# Substitutions in a minibinder against flagellar protein FliS

Target, FliS from Bacillales: MTTVDIEKAIQIYKEASASTLSMMEYVLLLLGELQKNIQQCNKAIAEGDTAERDRTLKKAQDFLFELMATTDHETEQSGRLMAIYLHMNQSLVQTQMTKTSDLLDHIEEMTVQLITSWQVSKQVTHRRNFTTDRL

Starting minibinder, 68 residues: MSERLRRGLRLARRAFGSGPPPRSEEELARIIAESQERLERPGSLSPEQRRELIEALRELVYAVAEAL

Predicted starting complex, target first:
């Protein structure tokens, strides 16, 4: 998916997110782009490509800010999730300073767990929504 | 106490501590604040704390998704 396609998809979901499943799909889209940029940044560090490192770090931070914007402000869990995204952002900032992969590897592991967990949650929600209305 | 707060209490205990569950909103707020301070200092987490954080993310996401 190209950068233009991603920006268009973000705008569409922001304007059309009327259901729990749409919100979960939007979060998964953002997490996928975050993972992609973390992986690209890690590769850029290994190759000594400072321009690509800085570019992908900024993109990763942009997607983290969008994830924060999806976080509802009414629950303690939302506050905890916000703290998780802040931790991930601080790790990206520190990576720009240290130029090492340690924190990027940690952040990628966190991103994978978030993706996996949201995928399971989406499947559970999908089954729940469609087991009562079909038969 | 709301059901969302009860789930948050359970998650906070799993994610950032092994002590007894918080008894009040004030105690939960302290646990969250202490956890946020640790999470805002990425280089201060030990490998064990990082693994615990990774495991706790699953429960956090399930709690957030259940509230939707």
């Amino acid at each position: 998916m190209t950068t233009v396609d991603i920006e268009k998809a973000i705008q569409i979901y922001k304007e059309a997110s009327a259901s729990t499943l749409s919100m979960m799909e939007y979060v998964l889209l953002l997490l996928g782009e975050l993972q992609k940029n973390i992986q690209q940044c890690n590769k850029a560090i290994a190759e000594g490509d400072t321009a690509e490192r800085d570019r992908t770090l900024k993109k990763a931070q942009d997607f983290l800010f969008e994830l924060m914007a999806t976080t509802d402000h009414e629950t303690e869990q939302s506050g905890r999730l916000m703290a998780i995204y802040l931790h991930m952002n601080q790790s990206l900032v520190q990576t720009q300073m240290t130029k090492t992969s340690d924190l990027l590897d940690h952040i990628e592991e966190m991103t994978v767990q978030l993706i996996t967990s949201w995928q399971v949650s989406k499947q559970v929600t999908h089954r729940r929504n469609f087991t009562t209305d079909r038969l | 106490m709301s059901e969302r707060l009860r789930r948050g209490l359970r998650l906070a205990r799993r994610a950032f501590g092994s002590g007894p569950p918080p008894r009040s909103e004030e105690e939960l707020a302290r646990i969250i604040a202490e956890s946020q301070e640790r999470l805002e200092r990425p280089g201060s987490l030990s490998p064990e704390q990082r693994r615990e954080l990774i495991e706790a993310l699953r429960e956090l996401v399930y709690a957030v998704a259940e509230a939707l």

The site lay on the helices of FliS. Binder helix 3 ran along a largely hydrophobic strip that included target L81, I84, M110, L114 and W118, while the preceding binder loop sat near target H87 and Q90. All structures and changes in binding described here came from computation, not experiment.

Each mutant was made from the current lead, initially the starting design, and compared with it.

## R to E at position 13, L to I at 28, R to D at 41

These three substitutions together strengthened predicted binding, and the mutant became the current lead. In the loop, R41 had lacked a steady partner, whereas D41 hydrogen-bonded to target Q94. The pose shifted, and binder P42 also reached Q94. Positions 13 and 28, in helices 1 and 2, made no steady contact before or after. The loop contacts may explain the gain, but no substitution was tested alone.

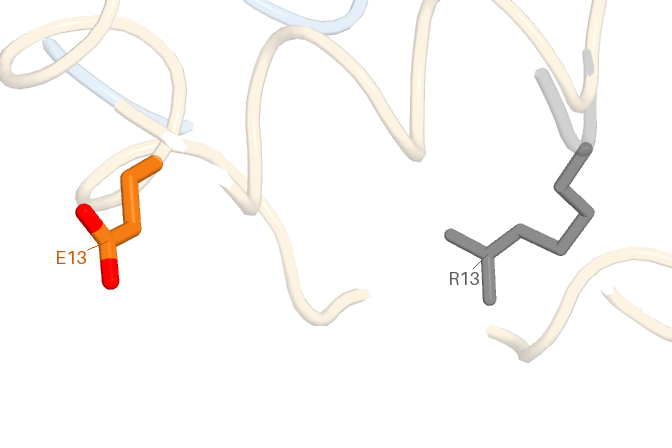
R to E at position 13, with the old binder laid onto the new pose, the old side chain gray, the new one orange and no target residue (otherwise blue) close enough to draw. These views use one predicted model apiece and draw its polar contacts as dashes; the text follows the consensus of the predictions, so the two can differ.

## R to T at position 7, P to V at 42, I to M at 54

Predicted binding was weaker with this combination. Binder P42 had rested against target H87, Q90, S91, Q94 and L103, but V42 met only H106. M54 kept the packing of I54 but lost its backbone hydrogen bond to target Q113. In the shifted pose, binder R50 also lost its salt bridge to target D102. Position 7 stayed off the interface, and the individual effects could not be separated.

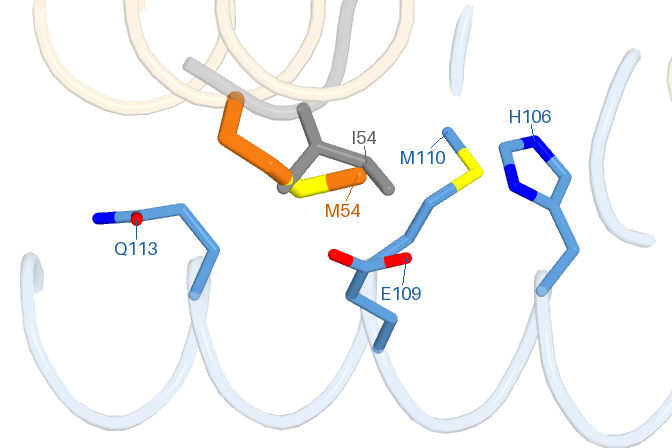
I to M at position 54, with target H106, E109, M110 and Q113.

## S to V at position 35

Changing S to V at position 35, in helix 2, weakened predicted binding. Neither residue touched the target steadily, and the binder adopted a different pose. Local contacts did not explain the loss.

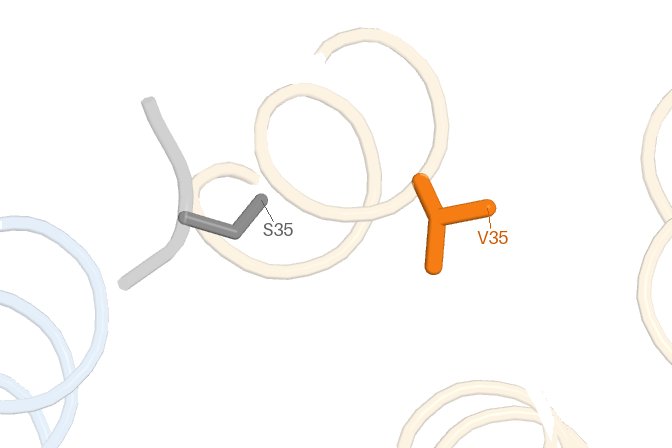
S to V at position 35, with the old binder laid onto the new pose and no target residue near enough to draw.

## L to F at position 39

L to F at position 39 gave far stronger predicted binding and was carried forward. The loop leucine had lain against target H87, while phenylalanine lay against L86 and Q90. The pose shifted, and binder P42 also left H87. The larger ring probably covered this partly hydrophobic patch more fully.

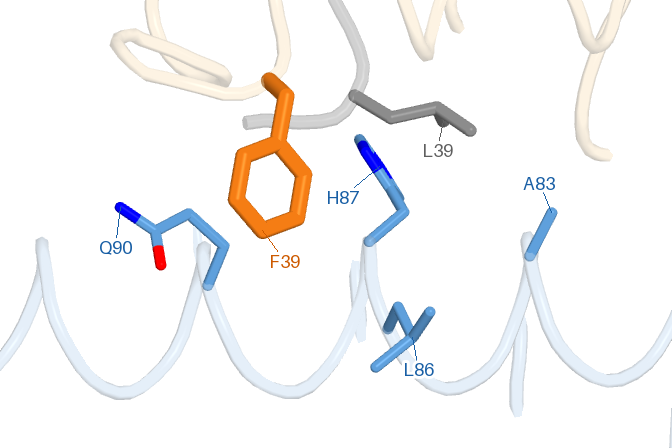
L to F at position 39, with target A83, L86, H87 and Q90.

## R to Q at position 58, A to W at 65, E to W at 66

This helix 3 mutant was predicted to bind more weakly. Q58 packed against target Q113, which R58 had only grazed. A65 had contacted target W118, and W65 added M24, S121, V124 and a hydrogen bond to T125. However, W66 gave up the salt bridge between binder E66 and target R128. That loss, or the difficulty of fitting two bulky rings, may have outweighed the added packing.

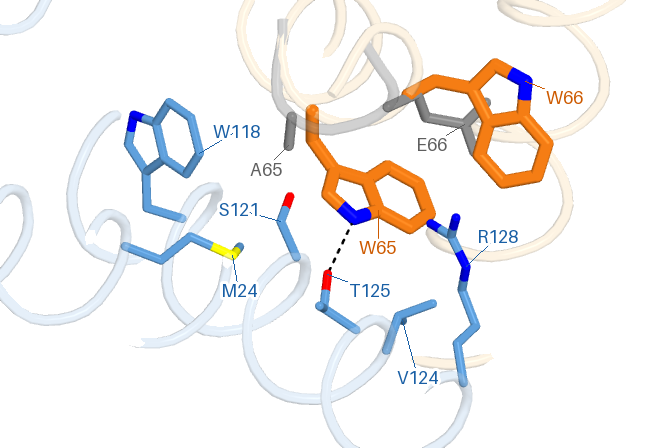
A to W at position 65 and E to W at 66, with target M24, W118, S121, V124, T125 and R128.

## L to A at position 5

Predicted binding became far weaker with L to A at position 5. Neither residue had a steady target contact, so the interface offered no explanation. Leucine may have helped hold helix 1 against the rest of the binder.

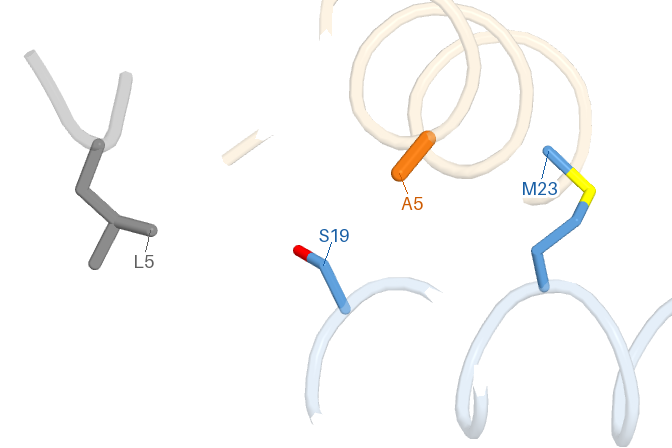
L to A at position 5, with target S19 and M23 and the old binder laid onto the new pose.

## S to V at position 35, alongside F39

Made in a lead that now carried F39, S to V at position 35 strengthened predicted binding and was kept. Serine had only brushed target H87, whereas valine packed against it. Binder R4 gained a salt bridge to target D133, and binder L5 and L68 reached target R128 and M24, respectively. Binder L53 lost target H87, and binder E66 lost its salt bridge. The reversal from the earlier result suggests that F39 had brought position 35 within reach of H87.

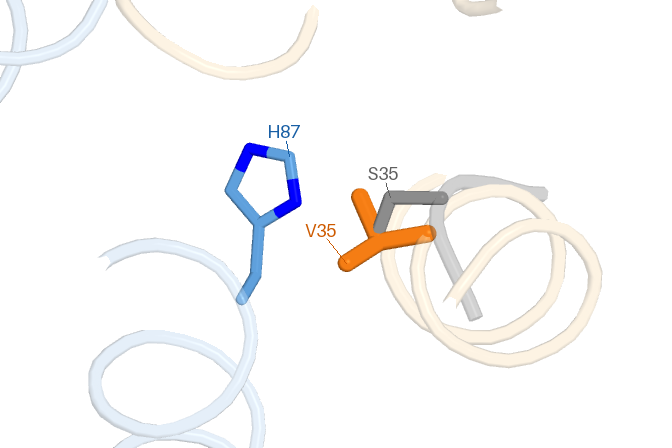
S to V at position 35, with target H87.

## L to K at position 53

L to K at position 53 left predicted binding far weaker. This helix 3 leucine had sat against target M110, and the mutant could not be placed reliably. A charged side chain probably suited that nonpolar surface poorly.

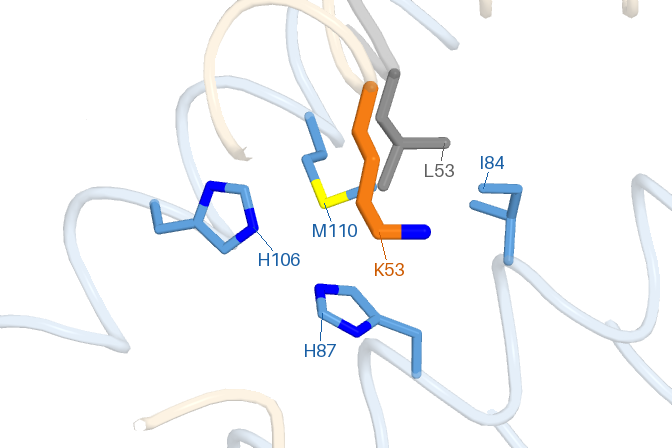
L to K at position 53, with target I84, H87, H106 and M110.

## A to Q at position 29

With A to Q at position 29, predicted binding was essentially unchanged, so the current lead stayed. Both residues only skimmed target R80 from helix 2. Peripheral contacts were exchanged, with binder L11 reaching target V124 and binder R4 losing its salt bridge, among others.

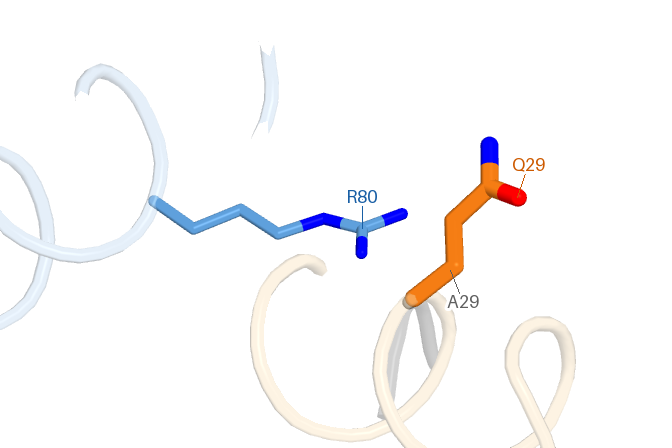
A to Q at position 29, with target R80.

## I to T at position 54

I to T at position 54 made little difference to predicted binding and was not kept. Isoleucine had packed against target H106, E109 and M110. Threonine leaned on target Q113 instead and preserved the backbone hydrogen bond to it. A smaller, similarly branched side chain seemed sufficient.

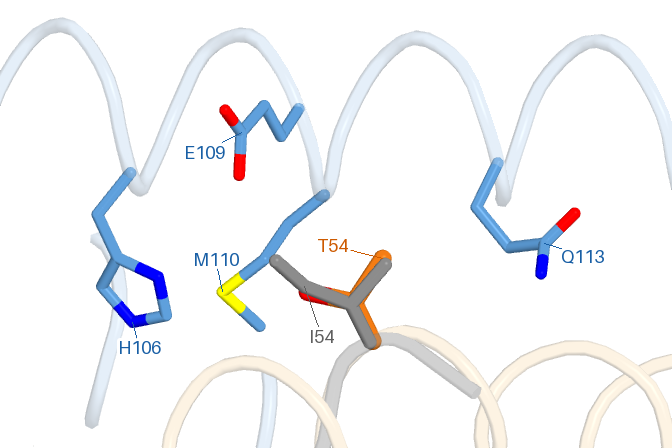
I to T at position 54, with target H106, E109, M110 and Q113.

## I to E at position 54

The mutant with I to E at position 54 had far weaker predicted binding. No dependable pose emerged. In the place of isoleucine, glutamate would have put a negative charge beside target E109 and nonpolar M110, a likely penalty that neutral threonine avoided.

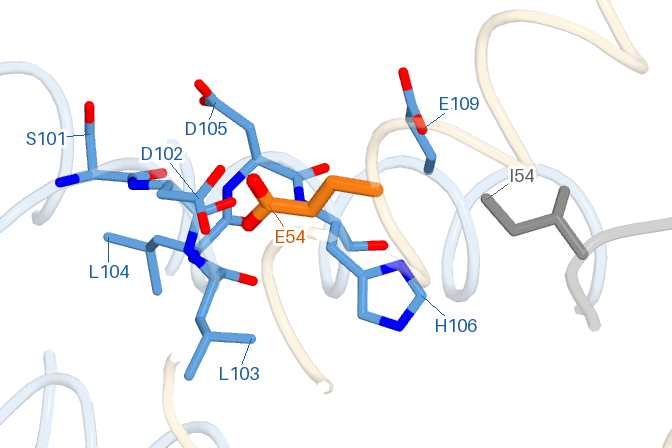
I to E at position 54, with the mutant laid onto the earlier pose and target residues including D102, D105, H106 and E109.

## L to I at position 11, A to G at 12, L to F at 60

Together, these substitutions greatly weakened predicted binding. F60 contacted target Q77, R80 and L81, as L60 had. In helix 1, I11 gained target V124, while G12 lost alanine's faint contact with target V120. The salt bridges from binder R4 to target D133 and from binder E25 to target R80 disappeared, although that of binder E66 returned. Glycine may have loosened the helix, or phenylalanine may have crowded its site, but neither was isolated.

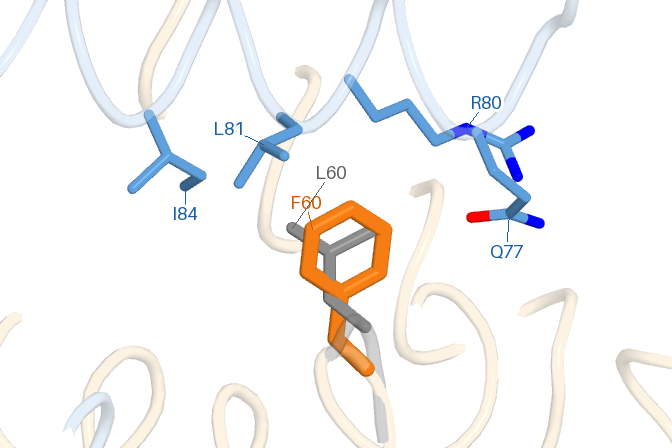
L to F at position 60, with target Q77, R80, L81 and I84.

## A to Y at position 65

Far weaker predicted binding followed A to Y at position 65. Alanine had lightly touched target M24, W118 and S121. Tyrosine appeared in a different pose, against target K58, Q61 and Q96, with a hydrogen bond to Q61. The ring may have fitted poorly at the original site.

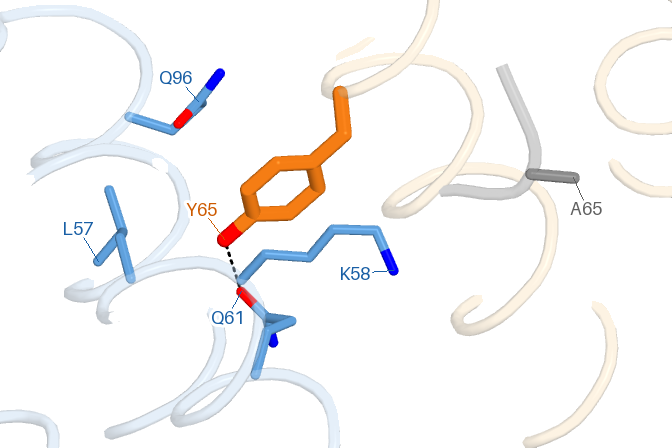
A to Y at position 65, with target L57, K58, Q61 and Q96 and the old binder laid onto the new pose.

## L to F at position 53

L to F at position 53 made predicted binding much weaker. Leucine had contacted target M110, but the mutant had no trustworthy pose. Since both lysine and phenylalanine fared badly, this position probably depended on leucine's shape as well as its hydrophobicity.

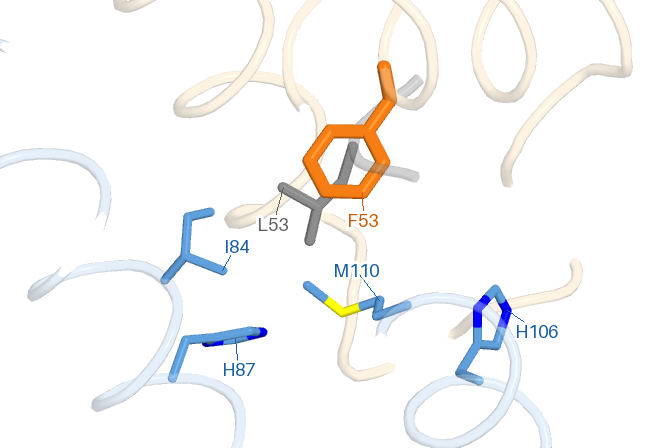
L to F at position 53, with target I84, H87, H106 and M110.

## A to Y at position 29, V to S at 35, V to H at 61

This trio was predicted to bind far more weakly, and its placement was uncertain. It put a large ring near target R80, removed the valine that lay against target H87, and introduced polar histidine where binder V61 had met target S117 and W118. Any of these could have contributed.

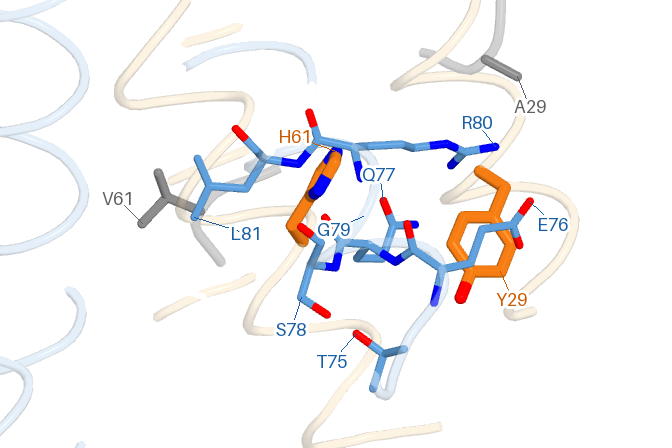
V to H at position 61 and A to Y at 29, with the mutant laid onto the earlier pose and target T75 through L81.

## L to Y at position 11

Predicted binding held about level after L to Y at position 11, and the current lead was retained. Neither residue had a steady target partner. Binder I28 gained target R80, while binder R4 and L68 lost target D133 and M24, respectively.

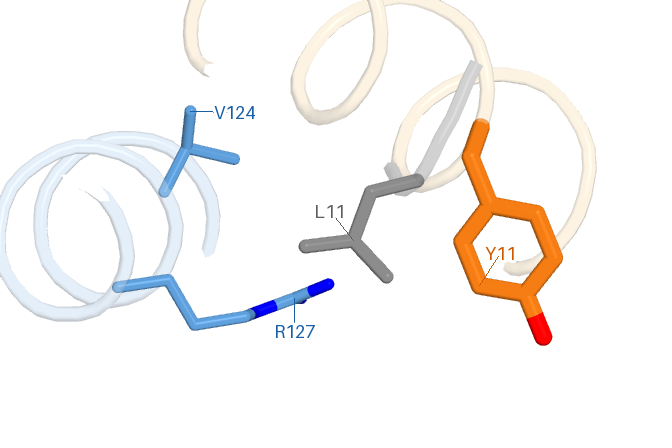
L to Y at position 11, with target V124 and R127.

## A to F at position 65

A to F at position 65 sharply weakened predicted binding. The pose changed, and alanine's light contacts around target W118 gave way to packing against target L57, K58, Q61 and Q96. The resemblance to the tyrosine mutant pointed to the ring as the problem, more than the hydroxyl. Tryptophan had stayed at the original site, though also in a mutant predicted to bind more weakly.

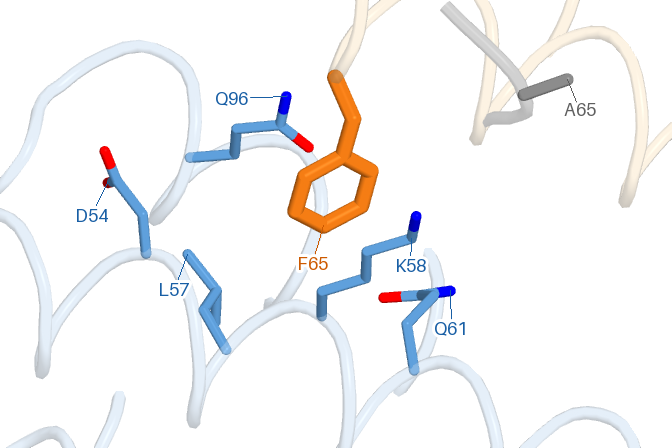
A to F at position 65, with target D54, L57, K58, Q61 and Q96 and the old binder laid onto the new pose.

## Y to R at position 62

Y to R at position 62 left predicted binding much the same and was not adopted. Tyrosine had rested on target S117 and V120, whereas arginine only grazed S121. That aromatic packing from helix 3 appeared dispensable.

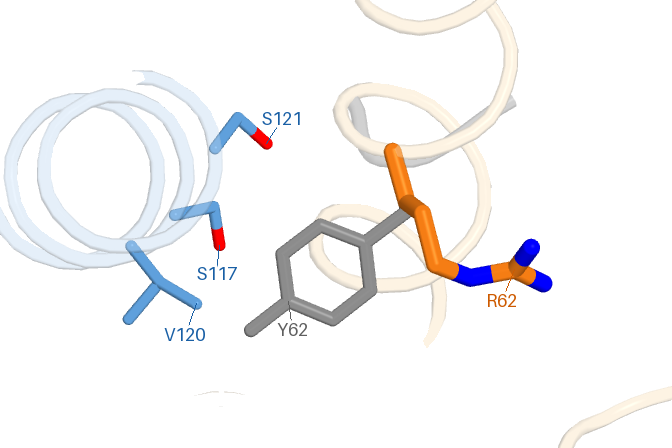
Y to R at position 62, with target S117, V120 and S121.

## E to P at position 25

There was no clear change in predicted binding with E to P at position 25, so the current lead stood. From helix 2, glutamate had made a hydrogen bond to target Q77 and a salt bridge to R80, but sat near negatively charged E76. Proline merely brushed R80. Relief of repulsion may have offset the lost bonds.

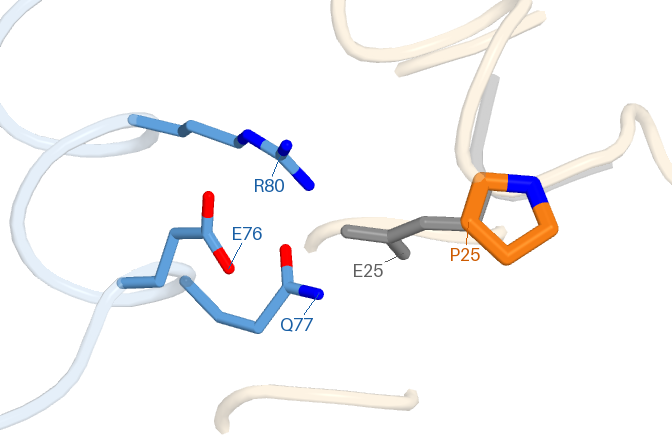
E to P at position 25, with target E76, Q77 and R80.

## The final design

Best design overall: MSERLRRGLRLAERAFGSGPPPRSEEEIARIIAEVQERFEDPGSLSPEQRRELIEALRELVYAVAEAL

It carried R to E at position 13, L to I at 28, S to V at 35, L to F at 39 and R to D at 41. Predicted binding was far stronger than at the start, and the interface was modelled with confidence.

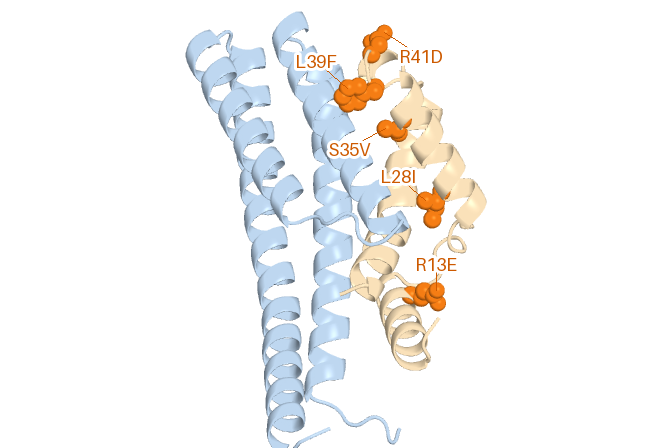
The final complex, with the target pale blue, the binder pale orange and side chains that differ from the start as orange spheres.

## What FliS wants from a binder

The predictions favored an aliphatic face on helix 3, with binder L53, I54, L57, L60, V61 and V64 covering the strip formed by target L81, I84, M110, L114 and W118. Binder R50 added a salt bridge to target D102. Of these binder positions, only 53 and 54 were varied alone: 53 preferred leucine, and 54 accepted isoleucine or threonine.

Beside that helix, the predictions favored phenylalanine at binder position 39 against target L86 and Q90 and, with it in place, valine at 35 against target H87. Binder D41 and P42 engaged target Q94, though their value was never isolated. Binder positions 11, 25, 29 and 62 each tolerated a substitution, and the R4 salt bridge seemed optional.

The predictions disfavored lysine or phenylalanine at binder position 53, negative charge at 54, aromatic rings in place of the small alanine at 65, and trimming L5 to alanine.